Biochemist: The target is a DUF3870 domain-containing protein from an unclassified Phascolarctobacterium.

Target sequence: MLDATQRSSVIFSAYAKLPSGITAYEVHKVIGVVVEIDMHTGRILQAECTLATKLASDFIAKMLVGYNMNDGLDELNAMIEKHYQASAKKAVLTAVRMLNDKFISHKNGEGIDYYD

Starting minibinder: SSDDEFAEFNKAGDQALELVESDNSVAEILRLAKRLFRRAAKRNGWSPDEQRVLYRDFMRHLALQLRMKARRQ

Structural biologist: Every structure and effect described here is a computed prediction, not a measurement.

Biochemist: What would you expect from D57L in the binder?

Structural biologist: Weaker binding, likely. Asp57, in binder helix 3, rests against target Val30 and hydrogen-bonds to its backbone. Leucine keeps the packing but cannot make that bond, which probably explains the loss. Asp57 stays.

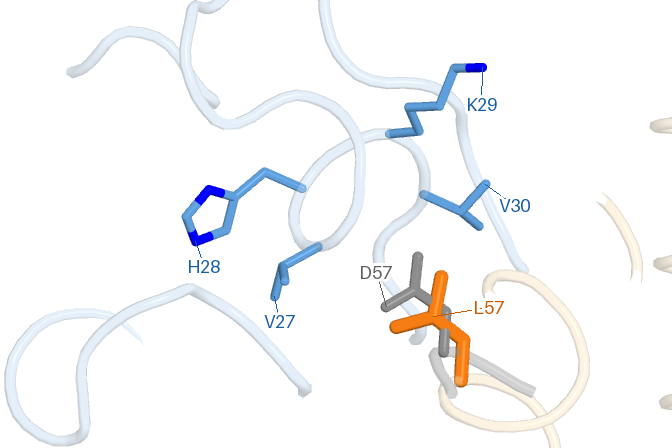
D57L, with the old side chain gray, the new one orange, and target Val27, His28, Lys29 and Val30 blue. The close-ups each come from a single predicted structure, whose polar contacts are dashed; the text follows the consensus of the predictions, so the two can differ.

Biochemist: How does R67N look for binding?

Structural biologist: Unremarkable, with predicted binding about the same. Arg67 in helix 3 forms a salt bridge with target Glu48, whereas the shorter, neutral asparagine finds no lasting partner. That bridge seems dispensable, but without a gain the mutation is not kept.

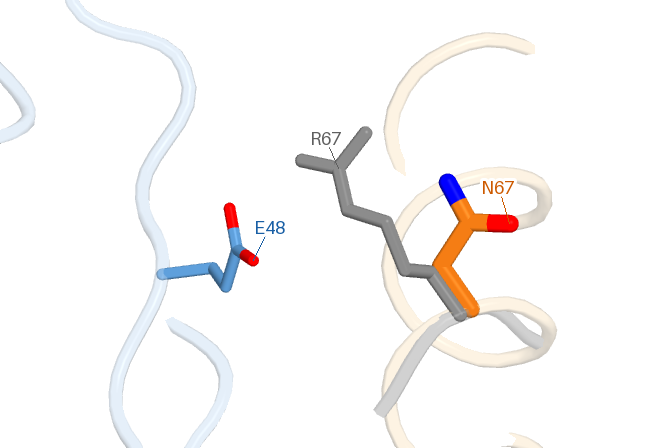
R67N beside target Glu48.

Biochemist: What is the impact of F6M on binding strength?

Structural biologist: Predicted strength increases. In binder helix 1, methionine covers the same target residues as phenylalanine: Tyr15, Ala16, Lys17 and Val30. Binder Asn10 also gains contact with target Met98. A flexible chain may settle here more easily than a rigid ring. This candidate becomes the best design so far.

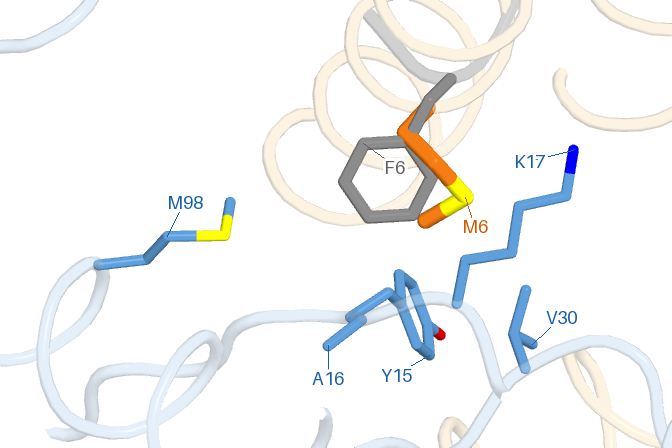
F6M with target Tyr15, Ala16, Lys17, Val30 and Met98.

Biochemist: What would you expect if Q65H were added?

Structural biologist: Expect weaker binding. Gln65 in helix 3 hydrogen-bonds to target Ser13 and lies against Val34, while histidine only grazes them. Its ring probably cannot place a polar atom where glutamine does. Contacts with target Val27, Lys29 and Gln46 are also lost elsewhere, and Gln65 stays.

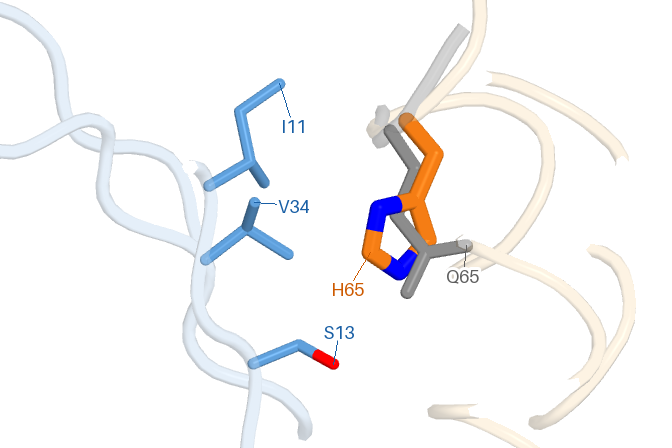
Q65H with target Ile11, Ser13 and Val34.

Biochemist: How does N10D look?

Structural biologist: Modelled binding is essentially unchanged. Both side chains hydrogen-bond from helix 1 to the backbone of target Tyr15 and touch Met98. Aspartate adds a salt bridge to target Lys102, perhaps offset by lost packing on Tyr15 and a lost bond between binder Met68 and target Gln46. Asn10 remains.

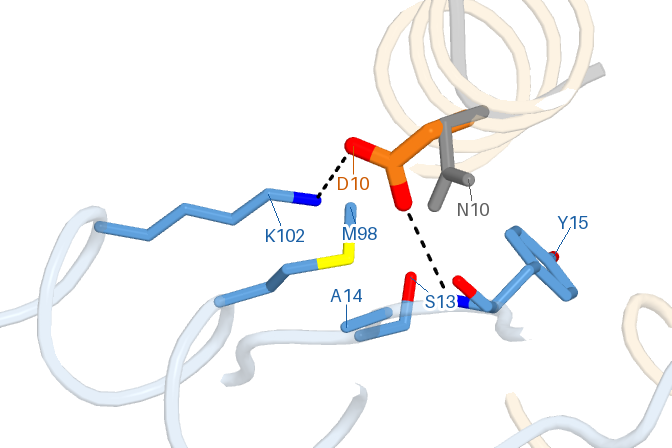
N10D with target Tyr15, Met98 and Lys102.

Biochemist: What does M68I do to binding strength?

Structural biologist: It is predicted to have little effect. Met68 in helix 3 spans target Ile11, Val34 to Glu36, and Gln46 to Glu48. The shorter isoleucine gives up Val35 and Glu36, and some contacts with the target's Val27 to Lys29 loop disappear, but the remaining hydrophobic packing apparently suffices. Met68 stays.

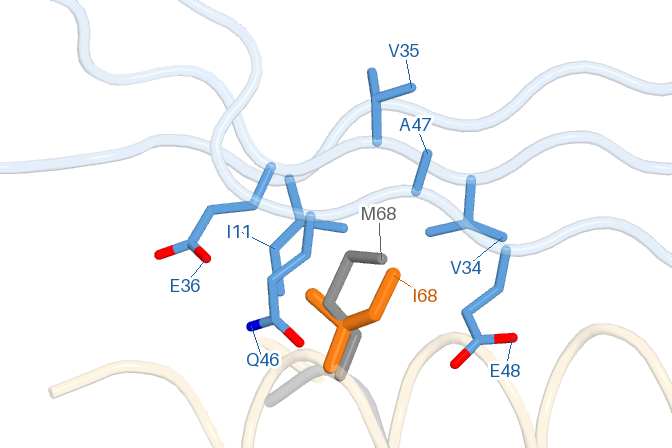
M68I with target Ile11, Val34 to Glu36, and Gln46 to Glu48.

Biochemist: What would you expect from K69R?

Structural biologist: Probably weaker binding. Either positive side chain only brushes target Ile11 from helix 3. Binder Gln65 loses its contact with target Val34, but the contacts offer no clear explanation. Lys69 is retained.

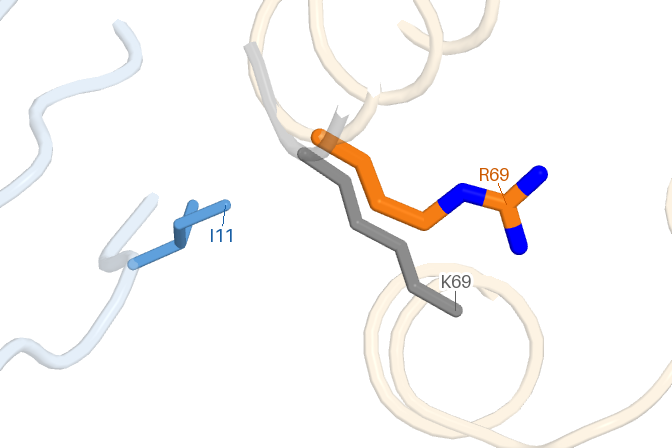
K69R beside target Ile11.

Biochemist: How does R60T look for binding?

Structural biologist: About the same, by prediction. Arg60 reaches from helix 3 to hydrogen-bond with target His28 and the backbones of Thr50 and Leu51. Threonine merely touches Thr50, and binder Gln65 again parts from target Val34. Those hydrogen bonds may barely repay the cost of immobilizing a long side chain. Arg60 stays.

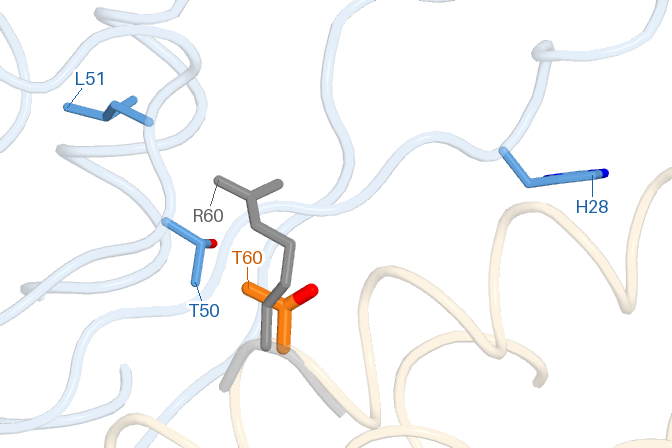
R60T with target His28, Thr50 and Leu51.

Biochemist: What is the impact of L17Y?

Structural biologist: Computed binding strength falls sharply. Leu17 in helix 1 nestles against target Ile11 and Phe12. Tyrosine hydrogen-bonds to the Ile11 backbone but abandons Phe12, while binder Gln65 and Met68 lose their bonds to target Ser13 and Gln46. The bulky ring may disturb how both helices sit, and the candidate is dropped.

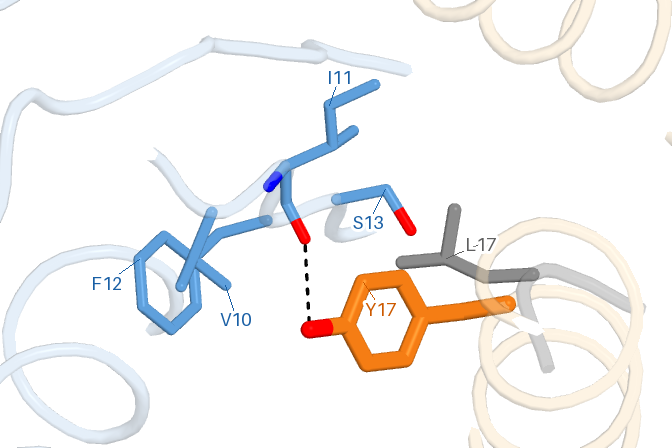
L17Y with target Val10, Ile11, Phe12 and Ser13.

Biochemist: And what would you expect from L17R?

Structural biologist: Expect weaker binding than with leucine. Arginine keeps contact with target Ile11 and Phe12, and both it and binder Glu21 bond to the Ile11 backbone. Yet binder Gln65 again loses its bond to target Ser13. Both mutations suggest that larger, more polar side chains fit poorly here, so Leu17 stays.

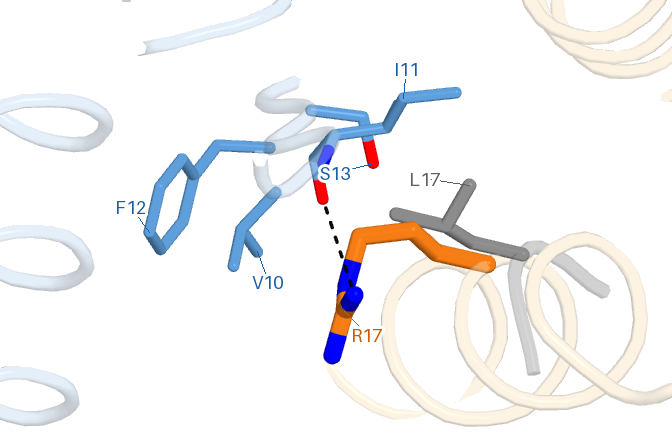
L17R with target Val10, Ile11, Phe12 and Ser13.

Biochemist: How does E18R look?

Structural biologist: Predicted binding hardly moves. Glu18 in helix 1 skims target Tyr115, and arginine skims Asp113 instead. Charge seems to matter little at this fringe position, and the mutation is set aside.

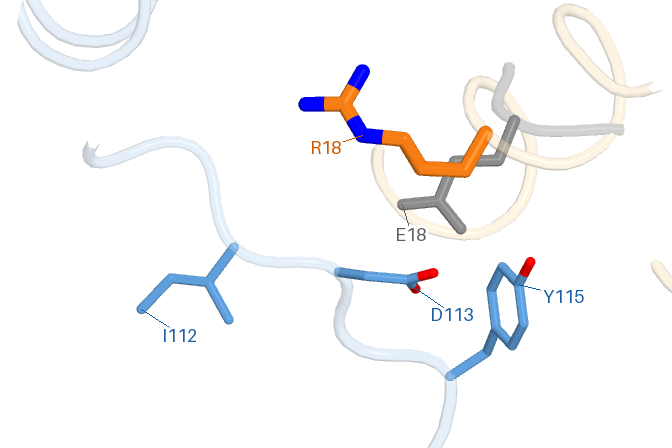
E18R with target Ile112, Asp113 and Tyr115.

Biochemist: What does H61G do to binding strength?

Structural biologist: Predicted strength increases greatly. His61 in helix 3 presses against the target's strands at Ser13, Tyr15 and Gly32 to Val34. Glycine has no side chain and makes only glancing contact with target Tyr15, Val34 and Thr50, and binder Met68 loses its backbone bond to target Gln46. Lost contacts do not explain a gain, but histidine may crowd the interface or bury polar atoms unfavorably. The best design so far now carries F6M and H61G.

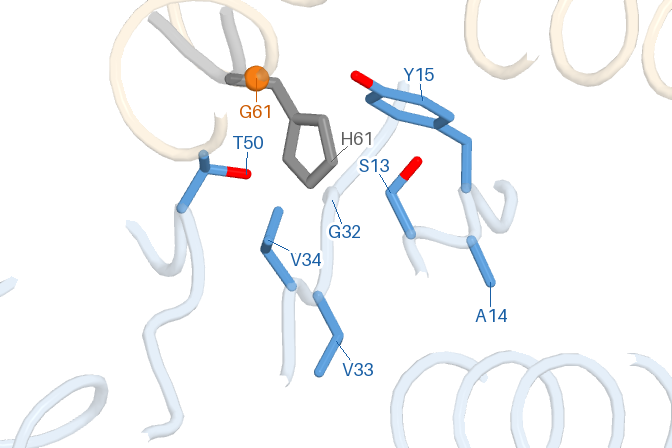
H61G with target Ser13, Tyr15, Gly32, Val33, Val34 and Thr50.

Biochemist: What would you expect from D57L on this background?

Structural biologist: Expect much weaker binding. Binder Asp57 here hydrogen-bonds to target His28 and the backbones of Lys29 and Val30. Leucine replaces that network with packing against target Tyr15, Val30 and Thr50, and binder Met6 and Phe9 lose some contact. The richer polar network may explain why the penalty is larger than before. Asp57 stays.

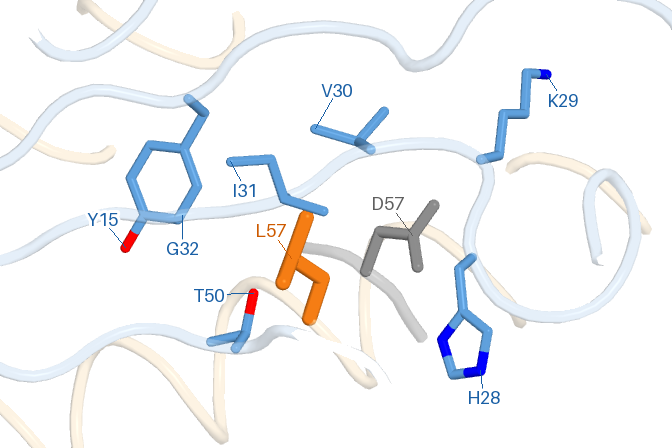
D57L with target Tyr15, His28, Lys29, Val30 and Thr50.

Biochemist: How does A63G look?

Structural biologist: Unremarkable, with modelled binding about level. Neither residue engages the target steadily from this helix 3 position, so removing the methyl group probably relieves no crowding. Ala63 remains.

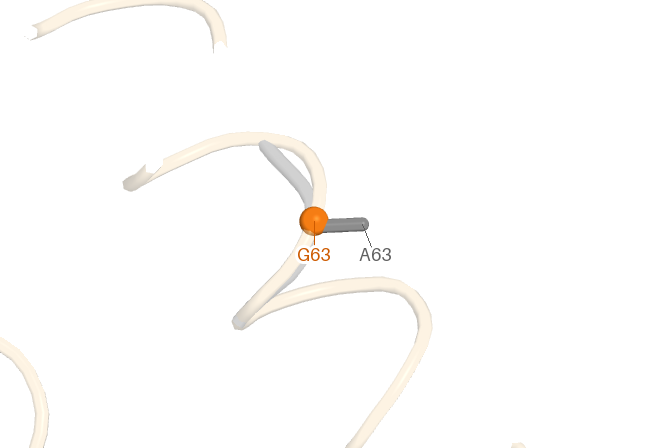
A63G, with no target residue near enough to draw.

Biochemist: What is the impact of R72M?

Structural biologist: Computed binding strength is largely unaffected. Arg72 in helix 3 touches target Ile11 and Glu36 but sits close to the like-charged Arg7. Methionine keeps the first two contacts and removes the repulsion. Binder Lys69 gains contact with target Ile11 while binder Met68 loses target Glu48, so the changes may cancel. Arg72 stays.

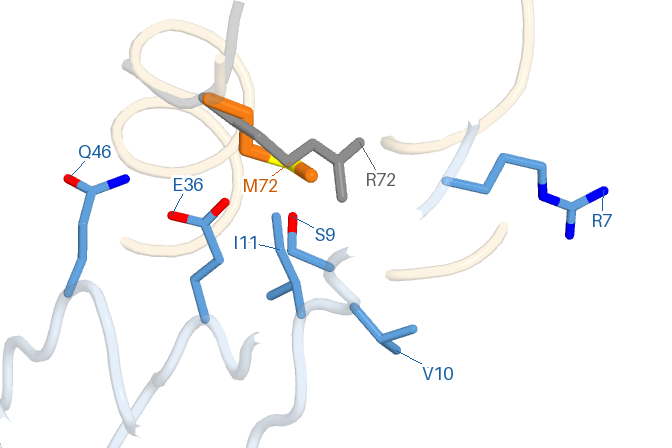
R72M with target Arg7, Ile11 and Glu36.

Biochemist: What would you expect from E50Q?

Structural biologist: Expect roughly unchanged binding. Glu50 in helix 3 has no stable target partner, whereas glutamine meets target Val27 and His28 and bonds to the His28 backbone. However, binder Val53 and Asp57 lose their hold on His28, suggesting an exchange of contacts with no net benefit. Glu50 stays.

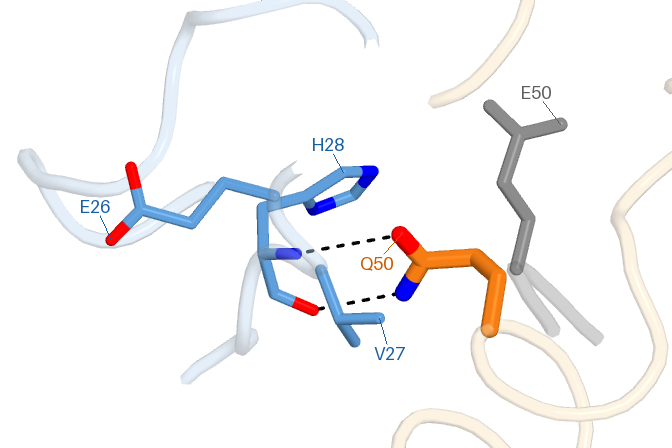
E50Q with target Glu26, Val27 and His28.

Biochemist: Which design is best overall?

Structural biologist: The one carrying F6M and H61G, which has a confidently modelled interface and is predicted to bind far better than the start.

Its sequence is: SSDDEMAEFNKAGDQALELVESDNSVAEILRLAKRLFRRAAKRNGWSPDEQRVLYRDFMRGLALQLRMKARRQ

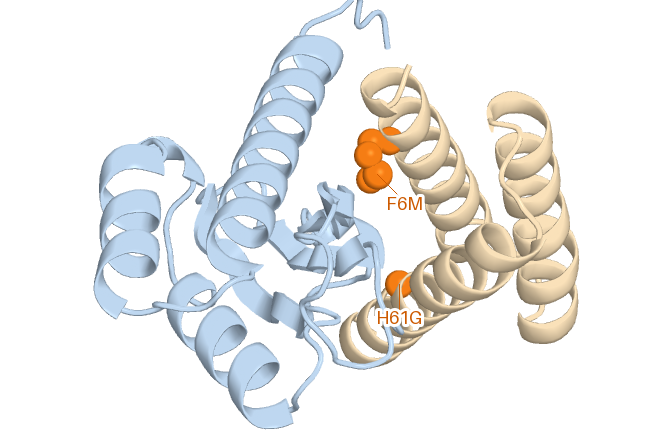
The final complex, with the target pale blue, the binder pale orange, and the F6M and H61G sites as orange spheres.

Biochemist: So what does this target want from a binder?

Structural biologist: The predictions favor two helices lying across its strands and neighboring loops. On helix 1, they favor flexible, hydrophobic Met6 against target Tyr15 and Val30, and Leu17 against target Ile11 and Phe12. On helix 3, they favor Asp57 bonding to the target's His28 to Val30 loop, tiny Gly61 facing the strands, and Gln65 bonding to target Ser13. Binder position 68 covers the target's Ile11 and Val34 patch with either methionine or isoleucine.

They disfavor leucine at binder position 57, histidine at 61 or 65, tyrosine or arginine at 17 and, for unclear reasons, arginine at 69. Adding or removing a single salt bridge makes little predicted difference at the positions tried, so close fit and well-placed hydrogen bonds appear to matter more.